# Reading a Basic Helical Surface: Binder Replacements Against Chorismate Mutase

The surface this binder covers is a helical face of the target, crowded with lysines and arginines, with tyrosines and a valine offering less polar patches between them. The target is chorismate mutase from Zooshikella (the sequence may be one domain of it), an enzyme that turns chorismate into prephenate on the route to phenylalanine and tyrosine. No assay was run: the structures and every effect on binding are model predictions.

Target sequence: MSEMEEICNVINQRLLLVLDVALYKIHNNQPIEDIQQEKRILVHSKYVAYKRGVNEETLANFFNMLMVAAKLVQYRYFAQNLIHQHMVDSQQVKDLNGNVRPELNKLGQKLICLIQQKLEKSGPFTETEWNQFIQMISNDCLFDSEKRYLFESLKQIRLSE

Starting binder sequence: MSLSEKLEKALNEIWDKAFEELKEKDSDDEDDEEDEKKLEKGLDKAEKETEKEFKKIIKEYAKEGLN

The predicted pose of the binder on its target:
């Protein structure tokens, strides 16, 4: 499996877990917006990038775009639940802080490691990788234009000087 | 400065400080498990500092509104 394939698989796994985040928030009457959690994620990603020799600012910008994508998925999932009453009633709710967020953190670290390896082996992401990215990011809650913004931030990631 | 501006400034200052403190405490001798524990501890500290500072700012704002 290529570095690009592994990176796309991890992004997909994170976006699937975002549905579990939304499910928990629906059942516990919690808002989608969580500014302190967003700061936590960014500092976590910047520190991991720092340790791995990836430029913190470019990596953090990508994680910010991942969080924008995650919120879009959550808002659309909430809207679907409102329209299709009881859509989520039979679904199992995973614990957010005990299960879902730790798993998201593990995948985030794996993602940074894979990005580091790709940058070291092949250099920055370029437009030549767009077709593979868009074909592999299978999330139905994101429009192609939104996946394009995410890919643009991925292209900006650099190794540290 | 408005309440929202005070809260945003405090949030940014605390979390920027948290990143710099994590870098200062970084040691080449730590294994991945120790490093992960240090990272999580630093993030937890910043969360607690934010909660404490927000309560202080909101309390001060409420006192000024009563005067």

The binder lays two helices, joined by a loop, on this face. In the modelled complex, its first helix sets L11, W15, F19 and L22 along the target's K39, V43 and Y47, with K23 against the target's Y50. The loop brings D26 to the target's Y50 and K51. On the second helix, L39 and L43 meet the target's V43, H44 and Y47, while E40, D44 and E47 form salt bridges with the target's R40.

Each mutant below alters the working design, the best so far. Its replacements are carried forward only if predicted binding improves.

## Mutant 1

Take L39->R + E47->L, both on the second helix. L39 packs against the target's H44 and Y47; E47 packs against the target's Q36 and R40 and pairs its charge with R40. Might this mutant be expected to bind the target more poorly?

Result: Yes, much poorer binding is predicted, and the working design stands. The binder settles in a different pose, where R39 hydrogen-bonds to the backbone of the target's L82 and packs on I83, while L47 meets the target's R76 and F143. Probably the added positive charge and the lost negative one both suit a basic surface badly.

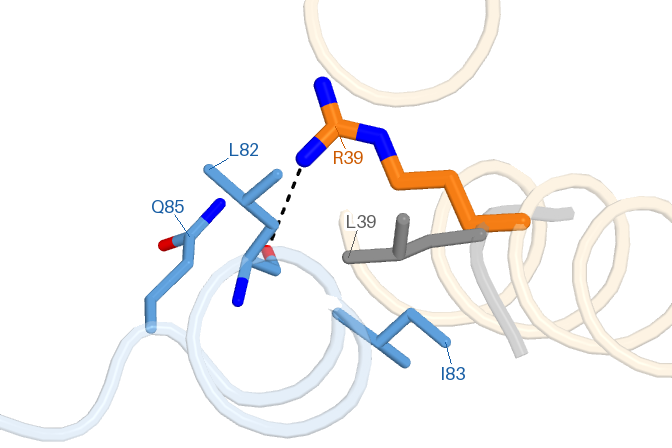
L39->R with the target's L82, I83 and Q85, the old binder laid onto the new pose; old side chain gray, new one orange, target residues blue. Only one of the repeated predictions is pictured each time, with dashes for its possible hydrogen bonds; the text goes by what most predictions agree on, which may be fewer bonds.

## Mutant 2

Now F19->L + K23->Y on the first helix, plus E40->Q on the second. F19 packs on the target's V43, K46, Y47 and E56, K23 on its Y50, and E40 forms a salt bridge with its R40. Does this mutant show enhanced predicted affinity over the working design?

Result: No, it is comparable, so nothing is carried forward. L19 keeps only the target's V43 and K46. Y23 packs on the target's Y47 and Y50 and hydrogen-bonds to E56, and Q40 hydrogen-bonds to R40. Perhaps Y23's extra contacts offset what L19 gives up.

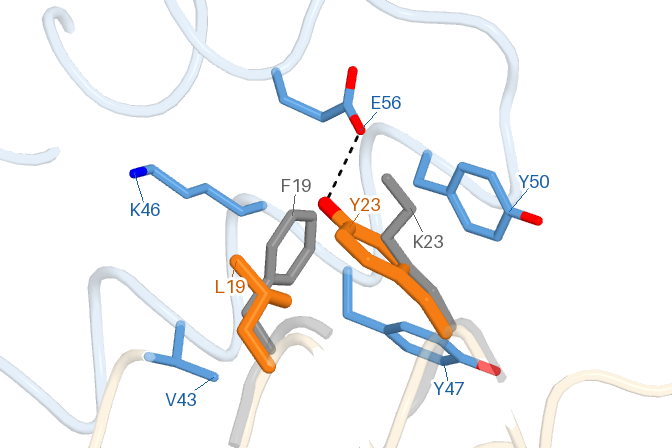
F19->L and K23->Y beside the target's V43, K46, Y47, Y50 and E56.

## Mutant 3

Here W15->Y + K23->Y change the first helix and T50->S the second. W15 packs on the target's Q36, K39, R40 and V43, K23 on its Y50, and T50 both packs on and hydrogen-bonds to its Q36. How would you summarise the predicted binding consequence?

Result: Strongly reduced binding; the working design is unchanged. Y15 still packs on the target's K39, R40 and V43, Y23 still packs on Y50, and S50 keeps the hydrogen bond to Q36. The binder's D35 loses its contacts with the target's Y47, but so it did in Mutant 2. The contacts do not explain so large a drop.

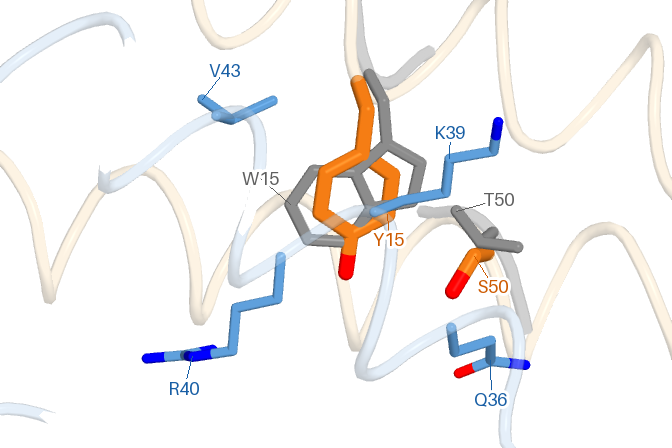
W15->Y and T50->S near the target's Q36, K39, R40 and V43.

## Mutant 4

Consider W15->R + K23->V on the first helix and E47->W on the second. W15 lies across the target's Q36, K39, R40 and V43, K23 packs on its Y50, and E47 holds its R40 by charge while touching Q36. Would you call this mutant a gain or a loss for predicted binding?

Result: Seemingly a loss, and a large one, so the working design stays. The model finds no placement reliable enough to read new contacts from. One plausible reason is charge: R15 adds a positive group where the target already shows K39 and R40, and W47 removes a negative one.

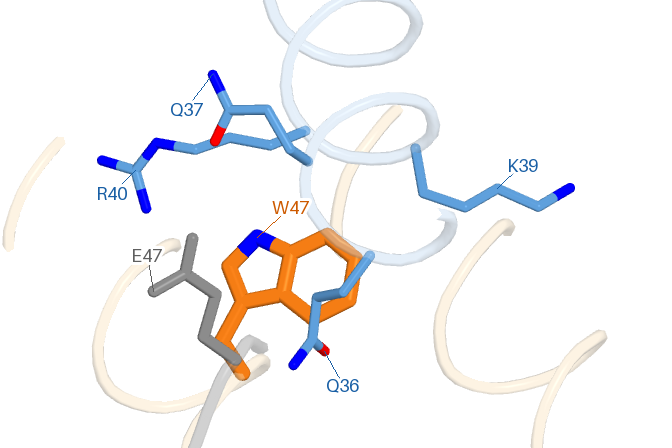
E47->W laid onto the earlier design's pose, with the target's Q36, Q37, K39 and R40.

## Mutant 5

This time D26->I alters the loop and E47->Y the second helix. D26 hydrogen-bonds to the target's Y50, packs on Y50 and K51, and forms a salt bridge with K51; E47 does the same kind of charge pairing with the target's R40. Might this mutant be expected to bind more poorly?

Result: Yes, much poorer binding is predicted, and neither replacement is kept. I26 packs on the target's Y47 and Y50, and the binder's new Y47 touches only the target's Q36. Losing two negative charges that face K51 and R40 is a likely cause, though the two losses are not separated.

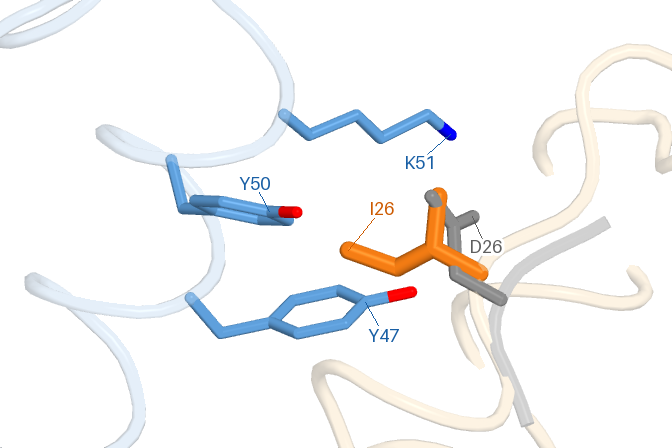
D26->I beside the target's Y47, Y50 and K51.

## Mutant 6

Three nonpolar positions change: L11->V on the first helix, L39->F + L43->Q on the second. L11 packs on the target's K39, L39 on its H44 and Y47, and L43 on its R40, V43 and H44. Does this mutant show enhanced predicted affinity?

Result: No, it is diminished, and the working design holds. V11 shifts to the target's I35, and F39 gains V43 while keeping H44 and Y47. Q43 hydrogen-bonds to the backbone of the target's R40 but packs on R40 alone. A polar side chain probably suits the nonpolar V43 less well than leucine does.

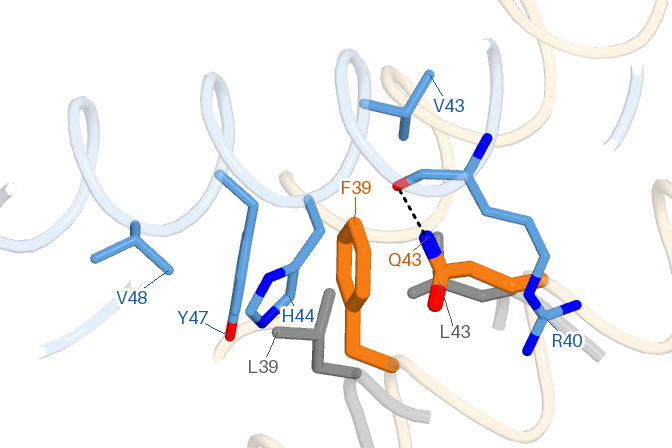
L43->Q and L39->F around the target's R40, V43, H44, Y47 and V48.

## Mutant 7

Next come L22->A on the first helix and D44->F + A46->V on the second. L22 packs on the target's Y47, D44 forms a salt bridge with its R40, and A46 only grazes its Q36. How would you summarise the predicted effect on binding?

Result: Reduced binding, with nothing carried forward. A22 still meets the target's Y47, V46 touches Q36 as lightly as before, and F44 finds no lasting contact. The lost charge pair with the target's R40 may contribute, as may the smaller side chain at position 22.

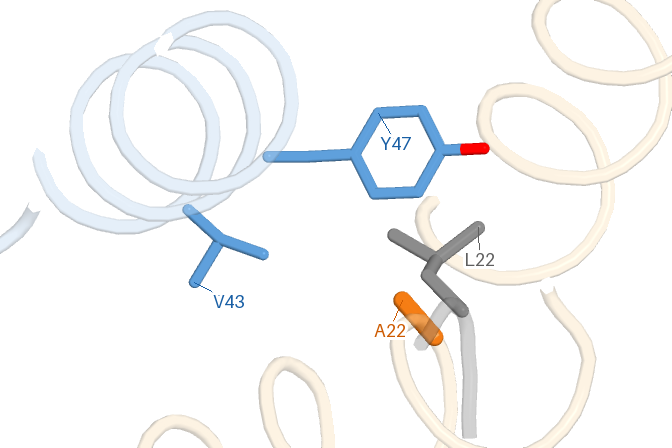
L22->A with the target's V43 and Y47.

## Mutant 8

Here L39->H + L43->Y replace two leucines on the second helix. L39 packs on the target's H44 and Y47; L43 packs on its R40, V43 and H44. In your view, is this mutant a gain or a loss for predicted binding?

Result: Seemingly a loss, again large, and the leucines stay. No trustworthy placement emerges, so there are no new contacts to examine. H39 is more polar than leucine and Y43 is bulkier; either could matter, but the cause remains open.

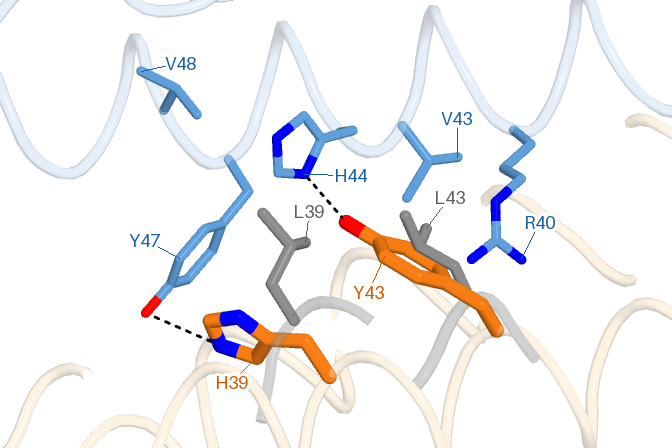
L43->Y and L39->H near the target's R40, V43, H44, Y47 and V48.

## Mutant 9

Two aromatics enter the loop, D26->Y + S27->W, alongside L43->Q on the second helix. D26 binds the target's Y50 and K51, S27 just brushes K51, and L43 packs on the target's R40, V43 and H44. Might poorer binding be expected?

Result: Yes, poorer binding is predicted, and the working design remains. W27 packs on the target's K46, Y47 and Y50 and hydrogen-bonds to E56, but Y26 barely reaches Y47. Q43 hydrogen-bonds to the backbone of R40 and packs on R40 and V43. The binder's E40 also loses its salt bridge with R40. W27's gains apparently do not repay the lost charge pairs.

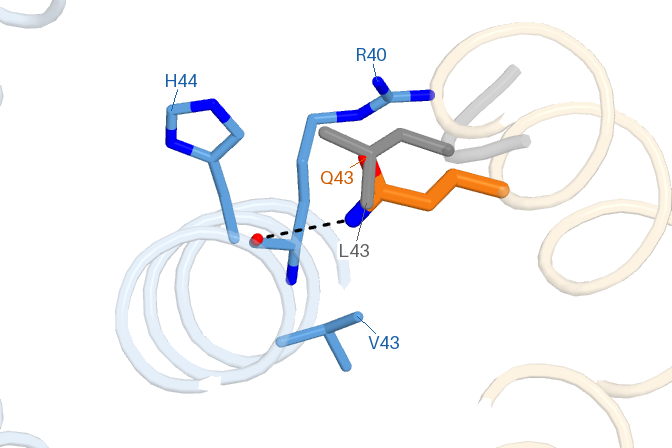
L43->Q beside the target's R40, V43 and H44.

## Mutant 10

W15->Y + F19->L change the first helix and L39->I the second. W15 packs on the target's Q36, K39, R40 and V43, F19 on its V43, K46, Y47 and E56, and L39 on its H44 and Y47. Does this mutant show enhanced predicted affinity?

Result: Yes, enhanced. The working design now carries Y15, L19 and I39. Y15 hydrogen-bonds to the target's Q36 and still packs on K39, R40 and V43. L19 gives up only E56, and I39 keeps both of its neighbors. The binder's D32 gains a salt bridge with the target's R52. Y15's mix of polar and aromatic character may help, but no single replacement is isolated.

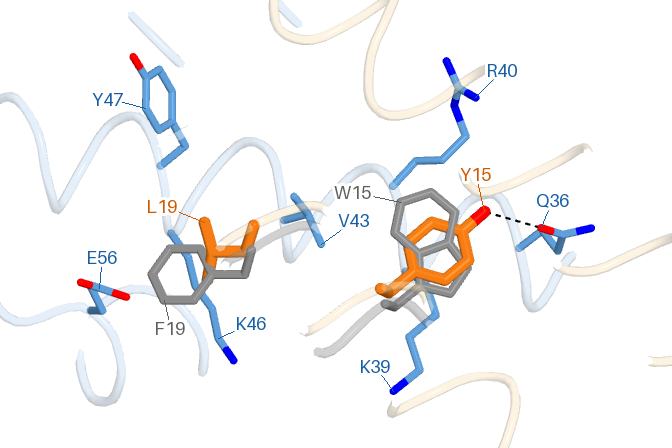
W15->Y and F19->L with the target's Q36, K39, R40, V43, K46, Y47 and E56.

## Mutant 11

On this new background, K23->P sits near the end of the first helix and E51->D on the second. K23 packs on the target's Y50 and forms a salt bridge with its E56; E51 only skims its Q36. How would you summarise the predicted consequence?

Result: Strongly reduced binding, so K23 and E51 stay. The model gives no dependable placement. Proline tends to disrupt helices and cannot pair with the target's E56, which makes it the likelier culprit.

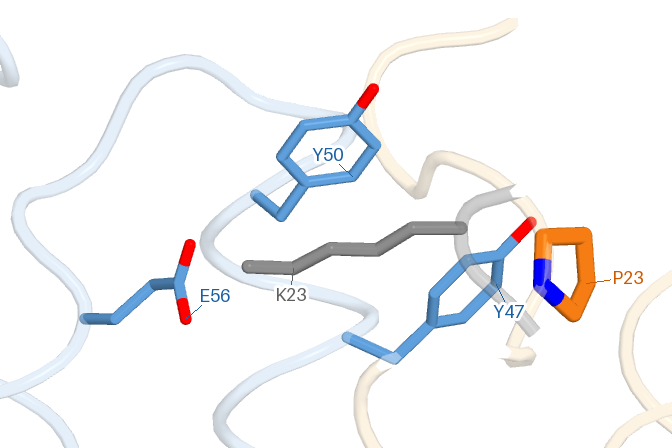
K23->P laid onto the earlier design's pose, with the target's Y47, Y50 and E56.

## Mutant 12

L11->A + K23->Y both fall on the first helix. L11 packs on the target's K39, while K23 packs on its Y50 and pairs with its E56. Would you call this a gain or a loss for predicted binding?

Result: Seemingly neither; a wash, and the working design is kept. A11 barely reaches the target's I35 and K39. Y23 packs on Y47 and Y50 and hydrogen-bonds to E56, and the binder's E8 gains a salt bridge with K39. These gains may balance the smaller side chain at position 11.

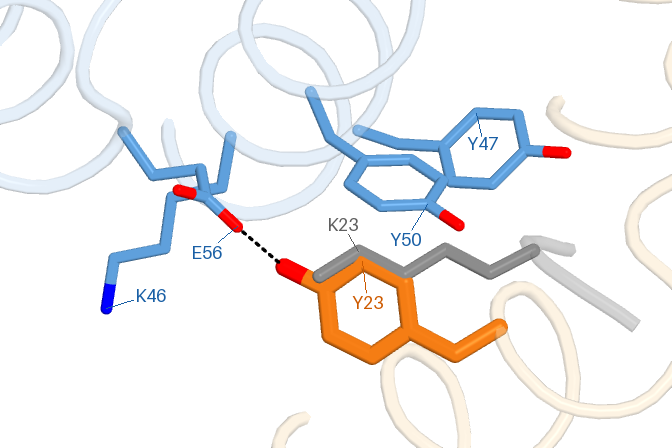
K23->Y among the target's K46, Y47, Y50 and E56.

## Mutant 13

S4->Y changes the first helix and E40->Q the second. S4 has no lasting contact with the target; E40 forms a salt bridge with its R40. Might this mutant be expected to bind more poorly?

Result: No; it should bind better, by prediction, and Y4 and Q40 join the working design. Y4 still does not touch the target. Q40 hydrogen-bonds to R40, and the binder's E36 gains a hydrogen bond to the target's N105. Q40 evidently keeps a polar link to R40, but the contacts do not show why the pair improves matters.

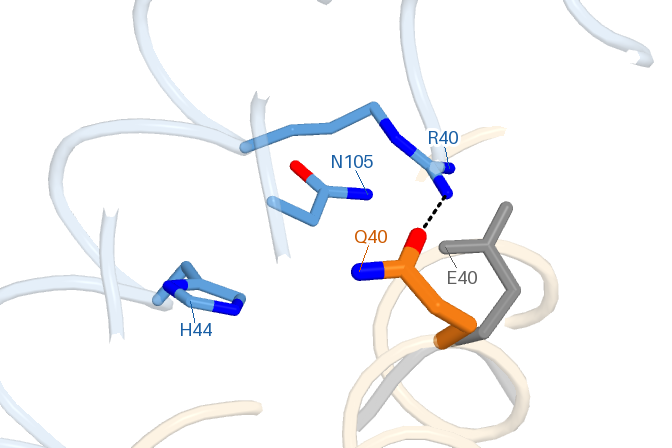
E40->Q near the target's R40, H44 and N105.

## Mutant 14

D26->S alters the loop and E53->R the second helix. D26 hydrogen-bonds to the target's Y47, packs on Y50 and K51, and forms a salt bridge with K51; E53 has no lasting contact. Does this mutant show enhanced predicted affinity?

Result: No, comparable, so the working design does not change. S26 packs only on the target's Y47, and R53 touches nothing. The binder's D35 also pairs with K51, which may soften the loss of D26's charge.

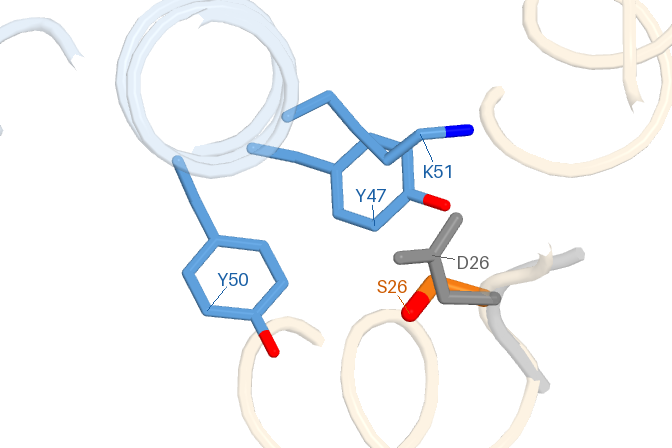
D26->S with the target's Y47, Y50 and K51.

## Mutant 15

D26->S returns, now with N12->S on the first helix. N12 hydrogen-bonds to the target's K39, and D26 has the contacts just described. How would you summarise the predicted effect?

Result: Reduced binding, and both original residues stay. S12 keeps the hydrogen bond to K39, and S26 again packs only on Y47. Set beside Mutant 14, this casts some suspicion on N12->S, but the contacts do not explain it.

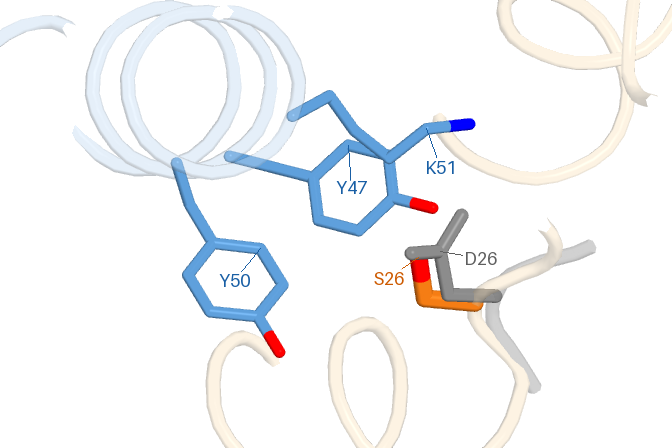
D26->S, in the mutant that also carries N12->S, with the target's Y47, Y50 and K51.

## Mutant 16

Three second-helix positions change: D35->I + I39->Y + L43->A. D35 packs on and pairs with the target's K51, I39 packs on its H44 and Y47, and L43 packs on its R40 and V43, with a backbone hydrogen bond to R40. Gain or loss for predicted binding?

Result: Seemingly neither; a wash, and nothing is carried forward. I35 packs on the target's Y47, K51 and Q109. Y39 hydrogen-bonds to the backbone of R40 and packs on R40, V43 and H44. A43 keeps its backbone bond but loses V43. The larger Y39 may compensate for the smaller A43.

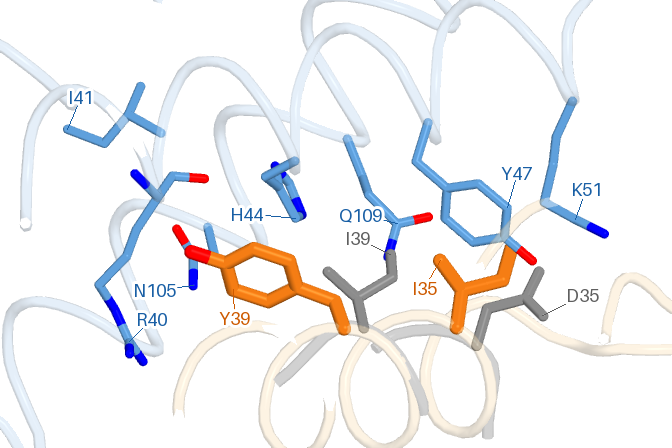
I39->Y and D35->I around the target's R40, I41, H44, Y47, K51, N105 and Q109.

## The Best Design

The overall best is the working design from Mutant 13, carrying S4->Y, W15->Y, F19->L, L39->I and E40->Q. It is predicted to bind far better than the starting design.

Final binder sequence: MSLYEKLEKALNEIYDKALEELKEKDSDDEDDEEDEKKIQKGLDKAEKETEKEFKKIIKEYAKEGLN

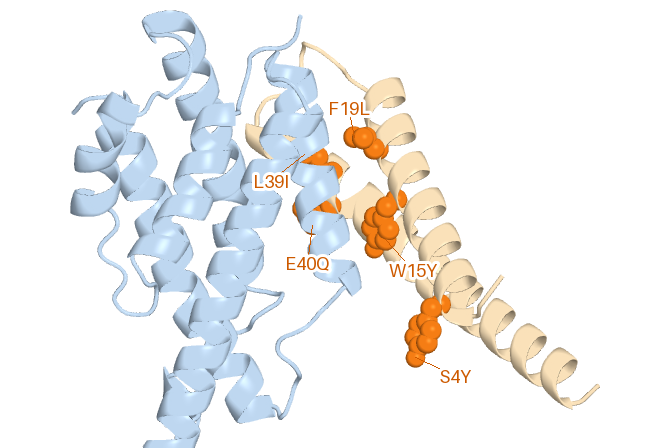
The whole final complex, target pale blue and binder pale orange, with the side chains that differ from the start as orange spheres.

## What This Target Wants from a Binder

The predictions favor nonpolar side chains facing the target's V43, H44 and Y47: leucine at binder positions 19, 22 and 43, and isoleucine at 39. Glutamine at 43 appears only in weaker mutants, while alanine there, and tyrosine at 39, pass in one neutral mutant. Position 15 seems to suit tyrosine, which can meet the target's Q36, K39, R40 and V43, though it also appears in one much weaker mutant.

Around that core, the predictions favor acidic or polar side chains for the basic residues. E47 looks most worth keeping: leucine, tryptophan and tyrosine there all accompany large losses, though never alone. D44 also pairs with the target's R40, and position 40 accepts glutamine. In the loop, D26 is the safer choice; serine gives mixed results, and isoleucine and tyrosine appear only in weaker mutants. Position 23 takes lysine or tyrosine near the target's Y50 and E56.

What to avoid, then, is added positive charge against the target's K39 and R40, proline at position 23, and trading acids for nonpolar bulk. Since every mutant combined replacements, these remain leanings rather than rules.